# Fitting a minibinder to a strand edge and its neighbouring helix

A strand edge poses a mixed chemical problem: its backbone needs hydrogen-bond partners, while the nonpolar side chains beside it need cover from water. The site studied here combined such an edge with a neighbouring helix, on a histidine phosphatase family protein from Pseudidiomarina aestuarii.

Target sequence: MQIQVIYVFRHAEKADTADNPSLNEQGQLRAQQLARALQHADIQSIFSTRYARTQQTAAPLATALGLAVETYQAGDADAIIATVKKLRHPTLIIGHSNTVPNIVRAAGGEAPDLTEKDYGDLFQVIMTEQGVITNRFVID

Starting minibinder: MAERQEFWVRPKSEEALRELLRVLEALARGNGKTGDVSASFIRQIRDAIRQLRALIRENRREEGRSAASAAAAR

Predicted complex (target, then binder):
């Protein structure tokens, strides 16, 4: 396999009131739209940090594909990318506004910084022997 | 805008661009078949495909111009 595609996505909208909040209603709808968008992307592994909001963002796609959500440690973009590169198949990584751009950059891609208000950016990163291409979509 | 699609290309290798094109075309075929997928996402995929095809054509034109200039300089 000469290429690997990864997808990197910030968790969807969360409730404002808890230490580890779940997704709010808008976030649940966005997680469902992510699953609809990616169900045909040949994803074979899904990674999320340990927080309710990231796990719940991954869950609709994981259920649709019959995949487990693997937990990874937040804050070390190089480590998650090294892990994912060993898999050599399409992979979804759910992270946070401050980590998603770093994960894309660790894969060799480019991404803008995200703010706390930026939801829905889906980064598609194509890693090849000839270089890395980043494509950005918005999941509504 | 919620539908704005964009991409960043670090190498201009036609081989890499064509691999991305194959990925996007497969994604478009799958999402188009499911019927009730977001129209916004399908448009973004198709726009990405158009942009990528244009980039491949531009790279070929640039390569043709560079080769002609080098030949002329000799």
């Amino acid at each position: 396999m000469q290429i690997q595609v990864i997808y990197v996505f910030r968790h969807a909208e969360k409730a404002d009131t808890a230490d580890n909040p779940s997704l709010n209603e808008q976030g649940q709808l966005r997680a469902q739209q992510l699953a609809r968008a990616l169900q045909h992307a040949d994803i074979q592994s899904i990674f999320s940090t340990r927080y309710a909001r990231t796990q719940q963002t991954a869950a609709p796609l994981a259920t649709a594909l019959g995949l487990a959500v693997e937990t990874y440690q937040a804050g070390d973009a190089d480590a998650i990318i090294a892990t994912v590169k060993k898999l050599r198949h399409p992979t979804l990584i759910i992270g946070h506004s401050n980590t998603v751009p770093n994960i894309v950059r660790a894969a060799g891609g480019e991404a803008p910084d995200l703010t706390e208000k930026d939801y829905g950016d889906l980064f598609q990163v194509i890693m090849t022997e000839q270089g890395v291409i980043t494509n950005r979509f918005v999941i509504d | 805008m919620a539908e704005r699609q964009e991409f960043w290309v670090r190498p201009k290798s036609e081989e890499a661009l064509r691999e991305l094109l194959r990925v996007l075309e497969a994604l478009a075929r799958g999402n188009g078949k499911t019927g009730d997928v977001s129209a916004s996402f399908i448009r973004q995929i198709r726009d990405a495909i158009r942009q990528l095809r244009a980039l491949i054509r531009e790279n070929r034109r640039e390569e043709g111009r560079s080769a002609a200039s080098a030949a002329a300089a000799r």

Nothing was measured at the bench, and all structures and effects came from computation. Each candidate was compared with the parent, the best design up to that point. All mutations were in the binder, and target residues are identified as such.

## 1. S38L, F41W, Q44T

Loop residue S38 grazed target Q33 and D140. In the second helix, F41 packed against target A37, F137 and I139, while Q44 lay on target F137 and hydrogen-bonded to the target V138 backbone.

Predicted affinity was far lower. The binder shifted, L38 found no stable partner, and W41 and T44 only brushed the target. Tryptophan may have been too bulky, or threonine too short to reach the backbone.

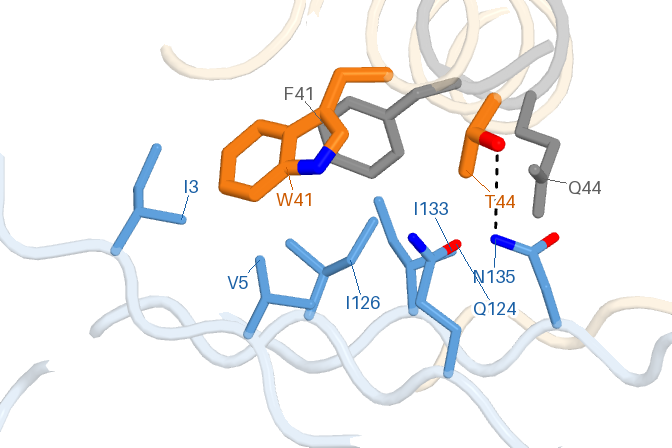
F41W and Q44T overlaid near target Q124 and N135, with old side chains gray, new ones orange and target residues blue. Here and below, any dashes link polar atoms that lie close in one sampled model; some don't hold up in repeat predictions, and the text doesn't count them.

## 2. E19N, F41Y

E19, in the first helix, rested on target I3, and F41 covered target A37, F137 and I139.

Computed binding went down. In a shifted pose, N19 barely reached target Q130, and Y41 moved onto target I3 and V5. The added hydroxyl may have suited the original nonpolar patch poorly, though shortening residue 19 could also have contributed.

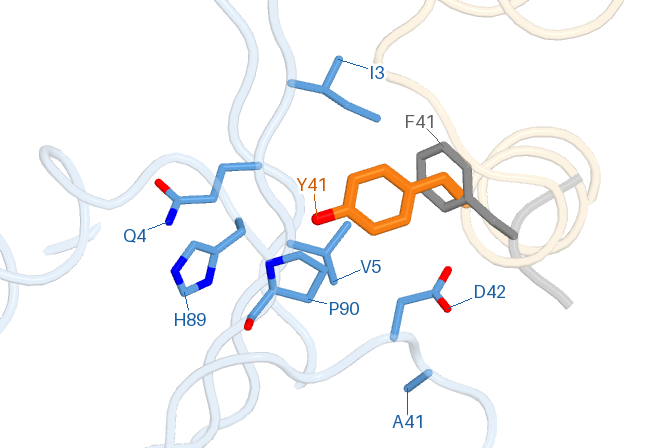
F41Y overlaid near target I3 and V5.

## 3. S13M, E19Q, Q44I

S13 touched target Q130, E19 touched target I3, and Q44 bonded to the target V138 backbone.

The result was a large predicted loss, with no reliable placement of the binder. Isoleucine's side chain cannot hydrogen-bond, which offered one possible explanation.

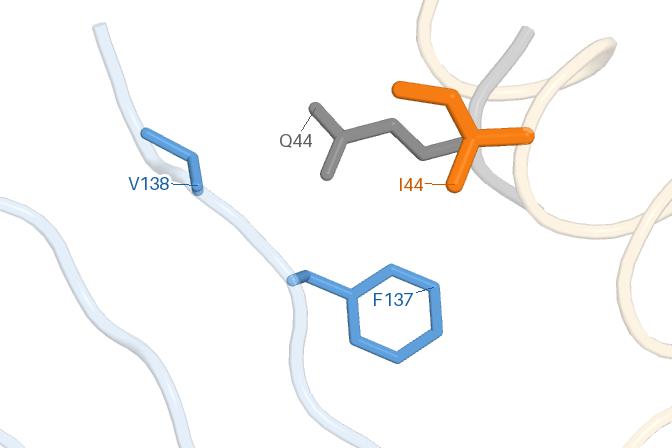
Q44I overlaid beside target F137 and V138.

## 4. F7I, G30R, A48G

F7 lay against target N135, G30 made a backbone hydrogen bond to target H40, and A48 skimmed target N135 and F137.

The predicted effect was negative. I7 kept its partner and R30 both packed and bonded with target H40, but G48 lost contact, as did the packing of D36 on target R36. Glycine may have loosened the second helix.

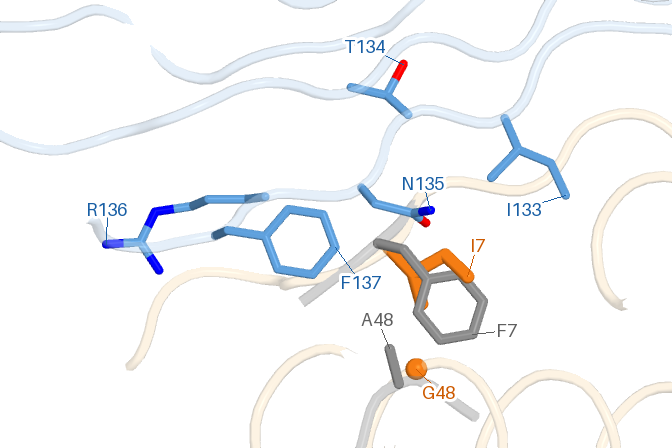
F7I and A48G along target I133 to F137.

## 5. P11S, A16S

P11 sat against target Q130 and G131, and A16 against target T128.

Computed binding was essentially unchanged, and the parent stayed. S11 hydrogen-bonded to the target Q130 backbone and S16 to target T128. These bonds perhaps only repaid the cost of taking the hydroxyls out of water.

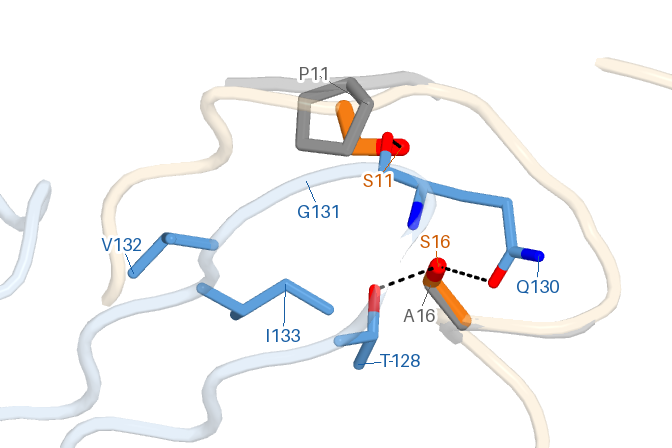
P11S and A16S beside target T128, Q130 and G131.

## 6. F41L, A48E

F41 and A48 both neighboured target F137, the first firmly and the second faintly.

The pair was predicted to be severely damaging, and no dependable pose emerged. Leucine may have underfilled the ring's space, or glutamate may have put a charge too near a nonpolar surface.

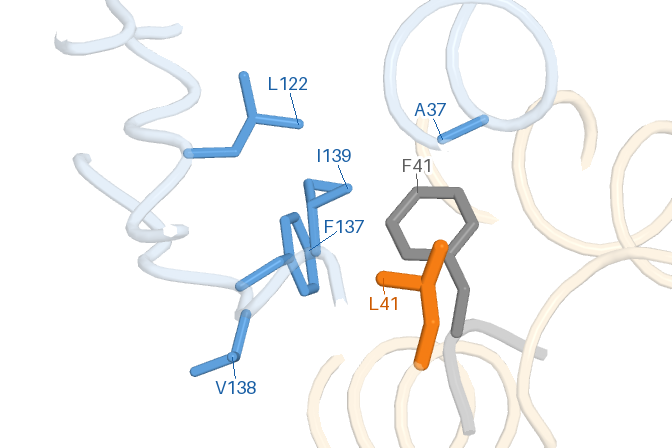
F41L among target A37, F137 and I139.

## 7. A16W, L17W, L27I

Along the first helix, A16 met target T128, L17 grazed target I133, and L27 leaned on target A41.

Predicted affinity fell sharply, leaving the binder's position uncertain. Crowding by adjacent tryptophans was plausible, although the branching of I27 could also have mattered.

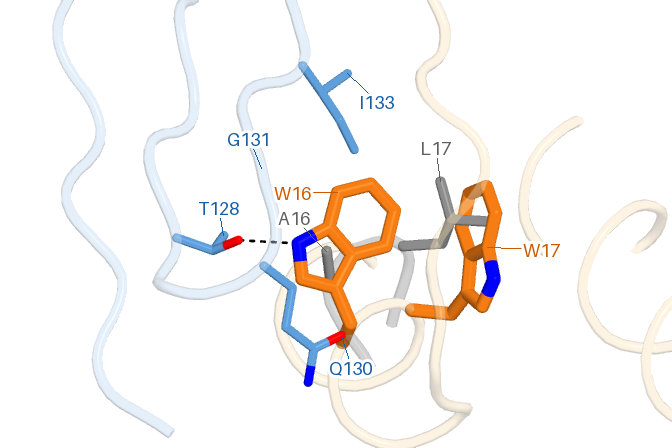
A16W and L17W near target T128 and I133.

## 8. Q5K, I45T, A48M

Q5 packed on target F137. I45 barely reached that ring, and A48 only skimmed it and target N135.

Computed binding went up, making this candidate the parent. M48 now packed against target N135 and F137, whereas K5 only brushed target R136 and T45 remained marginal. The salt bridge from D36 to target R36 disappeared. Methionine's flexible reach probably filled space that alanine left open, but its contribution was not isolated.

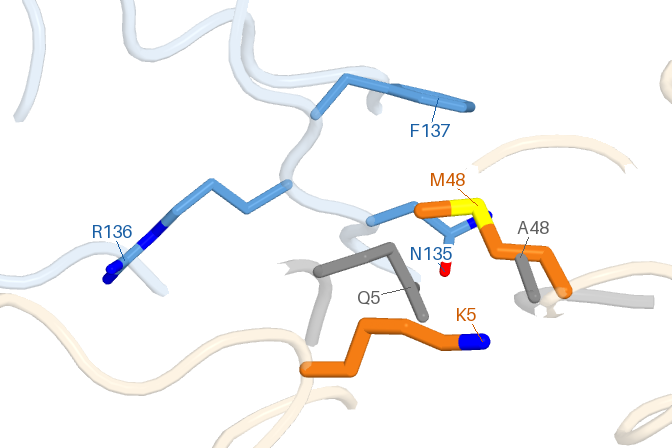
A48M and Q5K near target N135, R136 and F137.

## 9. F41Y, A71F

F41 still covered target A37, F137 and I139, while A71, late in the second helix, had no lasting target contact.

A large predicted loss followed. The binder adopted another pose, with Y41 retaining only target F137 and F71 unengaged. The hydroxyl was the likelier cause, though an indirect effect of F71 remained possible.

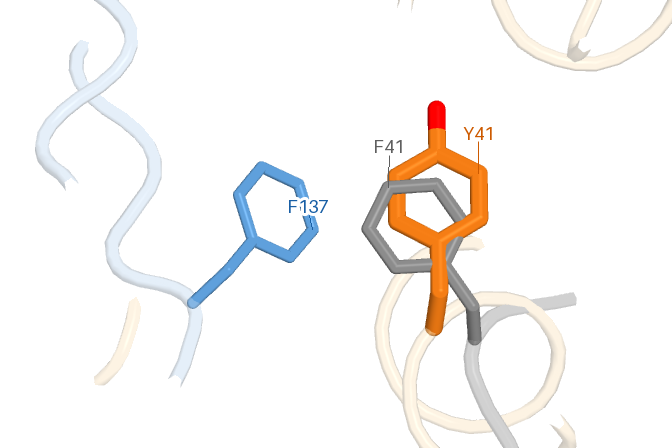
F41Y overlaid beside target F137.

## 10. R4Y, N31Q

R4 lightly touched target V138, and N31, in the first helix, hydrogen-bonded to the target A37 backbone.

Predicted affinity was lower. Y4 had no steady partner, and Q31 lost the bond, merely grazing target H40. The extra methylene probably carried the amide out of position.

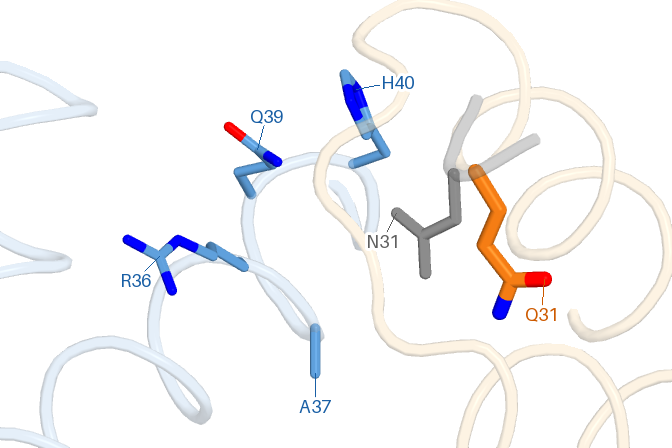
N31Q near target A37 and H40.

## 11. S40R, A68T, A71F

S40, early in the second helix, hydrogen-bonded to target D140. A68 and A71 had no persistent target partners.

Computed binding dropped steeply. Yet R40 formed a salt bridge with target D140 and packed on target V138, while T68 and F71 stayed unengaged. These contacts did not explain the loss.

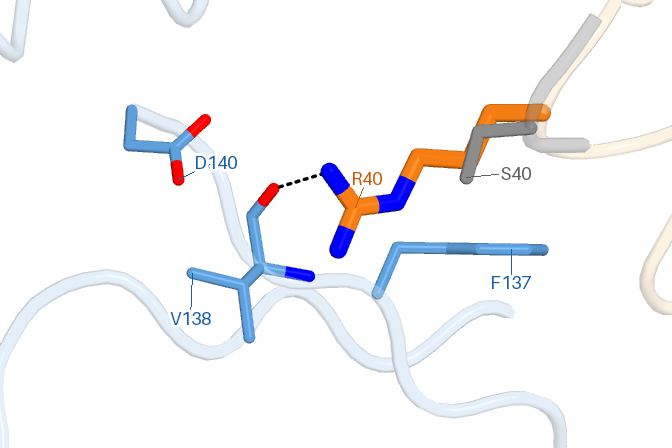
S40R overlaid near target V138 and D140.

## 12. N31E, F41Y, M48A

N31 bonded to the target A37 backbone, and F41 and M48 both packed on target F137.

The predicted effect was strongly negative, and the model could not place the binder with confidence. Glutamate cannot ordinarily donate a hydrogen bond, tyrosine adds polarity, and alanine gives up reach, so any of them could have been responsible.

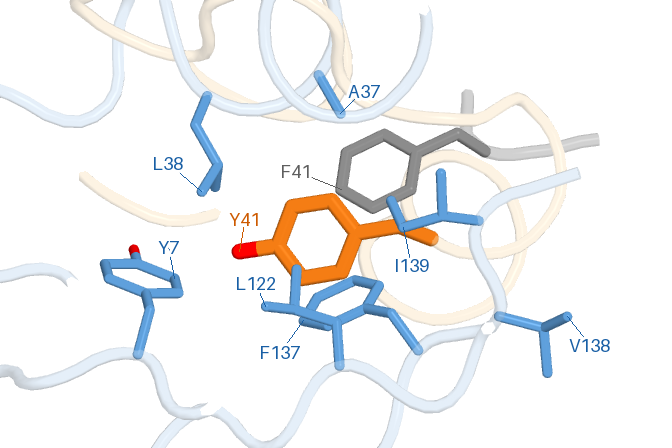
F41Y overlaid among target A37, F137 and I139.

## 13. L27P, F41V

L27 rested on target A41, and F41 on target A37, F137 and I139.

Predicted affinity was much lower, with no trustworthy pose. Proline may have disrupted the first helix, and valine was probably too small to replace the ring.

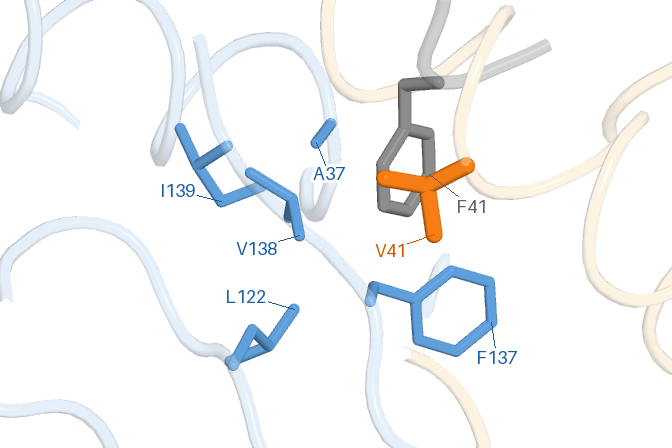
F41V overlaid near target A37, F137 and I139.

## 14. D36R, Q44R

Loop residue D36 packed on target R36 and hydrogen-bonded to target Q39. Q44 lay along target F137 and V138, bonding to the latter's backbone.

These mutations were predicted to be highly damaging, and the binding mode became uncertain. Positive charges introduced near target R36 and R136 may have been repelled.

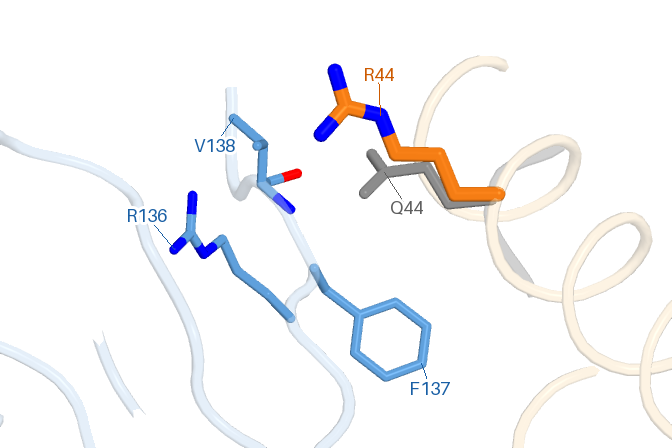
Q44R overlaid near target R136, F137 and V138.

## 15. L20S, A72R

L20, in the first helix, packed against target I126 and I133. A72 made no regular target contact.

This candidate brought a predicted gain and became the parent. S20 kept contact with target I133 and hydrogen-bonded to target N135, while R72 remained unengaged. New packing joined E15 to target Q130, A16 to target I133, and V23 to target I126. The smaller serine probably let the helix settle against the strands, though an indirect role for R72 was not excluded.

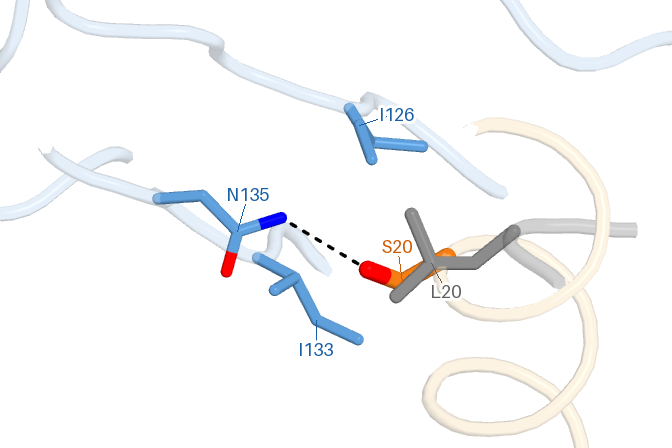
L20S among target I126, I133 and N135.

## 16. A16P, G30A

A16 now touched target Q130 and I133, and the G30 backbone bonded to target H40.

The pair was predicted to be tolerated, with no clear advantage, and was not kept. P16 met target Q130 and G131, and A30 packed on target H40 in place of the bond. Proline often fits near a helix's start, and the contacts gained and lost may have balanced.

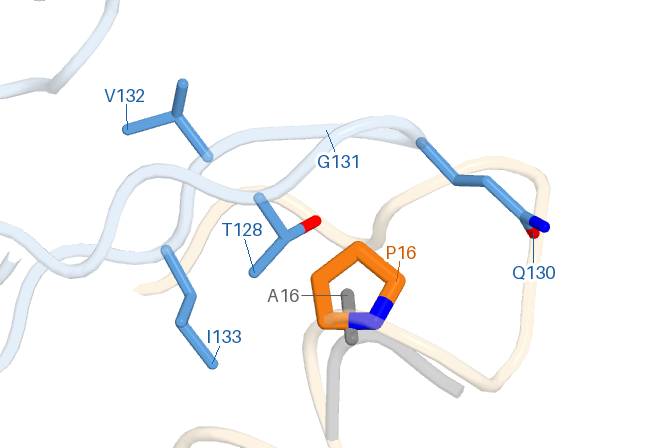
A16P near target Q130 and G131.

## 17. E19I, V37P, S38D

E19 packed on target I3 and T128. In the loop, V37 brushed target R36, A37 and Q39, and S38 brushed target Q33.

Computed binding went down. I19 kept the same partners, but P37 and D38 had none, and hydrogen bonds from G30 to target H40 and from D36 to target Q39 vanished. A reshaped loop seemed the likeliest cause.

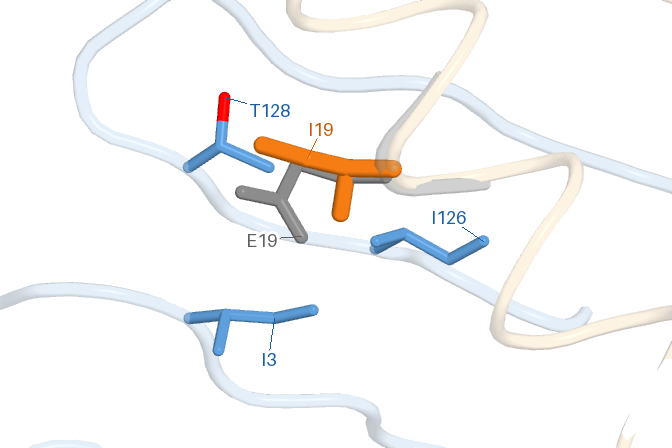
E19I near target I3 and T128.

## 18. N31T, M48L

N31 bonded to the target A37 backbone, and M48 stretched across target N135, R136 and F137.

The predicted loss was large. In a different pose, T31 had no stable contact and L48 lay on target V5. Both replacements branch close to the backbone, and either may have lacked the reach or shape needed.

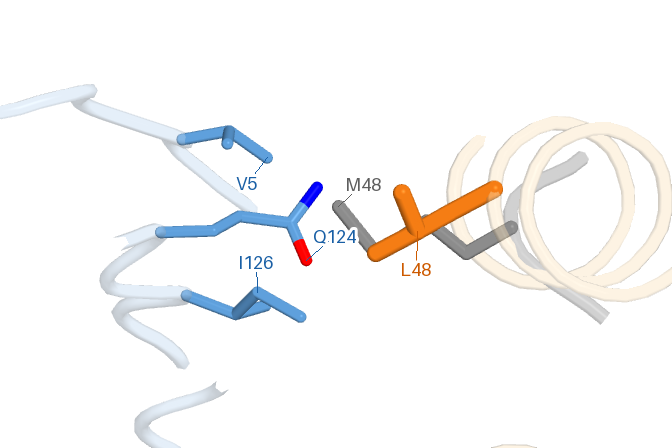
M48L overlaid near target V5, Q124 and I126.

## What the predictions favor

The best design was candidate 15, carrying Q5K, L20S, I45T, A48M and A72R. Its predicted affinity was far higher than the starting design's, and its interface was modelled with confidence.

Final sequence: MAERKEFWVRPKSEEALRESLRVLEALARGNGKTGDVSASFIRQTRDMIRQLRALIRENRREEGRSAASAARAR

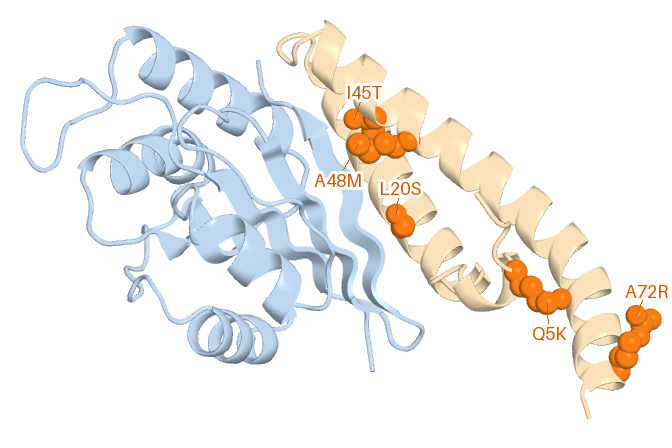
The final complex, with the target pale blue, the binder pale orange and side chains that differ from the start as orange spheres.

Mutations always came in groups, so individual preferences remain inferences. Around target F137, the predictions favor phenylalanine at binder position 41, glutamine at 44 to reach the target V138 backbone, and flexible methionine at 48. Along the first helix, they favor small polar serine at 20 beside target I133 and N135, with nonpolar V23 and L27 covering target V5, I126 and A41. Short polar side chains complete the interface: N31 bonds to the target A37 backbone, D36 to target Q39, and S40 to target D140.

Modest changes at binder positions 11, 16 and 30 appear tolerable. The predictions argue against replacing F41, N31 or Q44, crowding positions 16 and 17, putting proline at 27 or 37, or placing arginine at 36 or 40. An added hydrogen bond or salt bridge is not in itself a reason to expect tighter binding.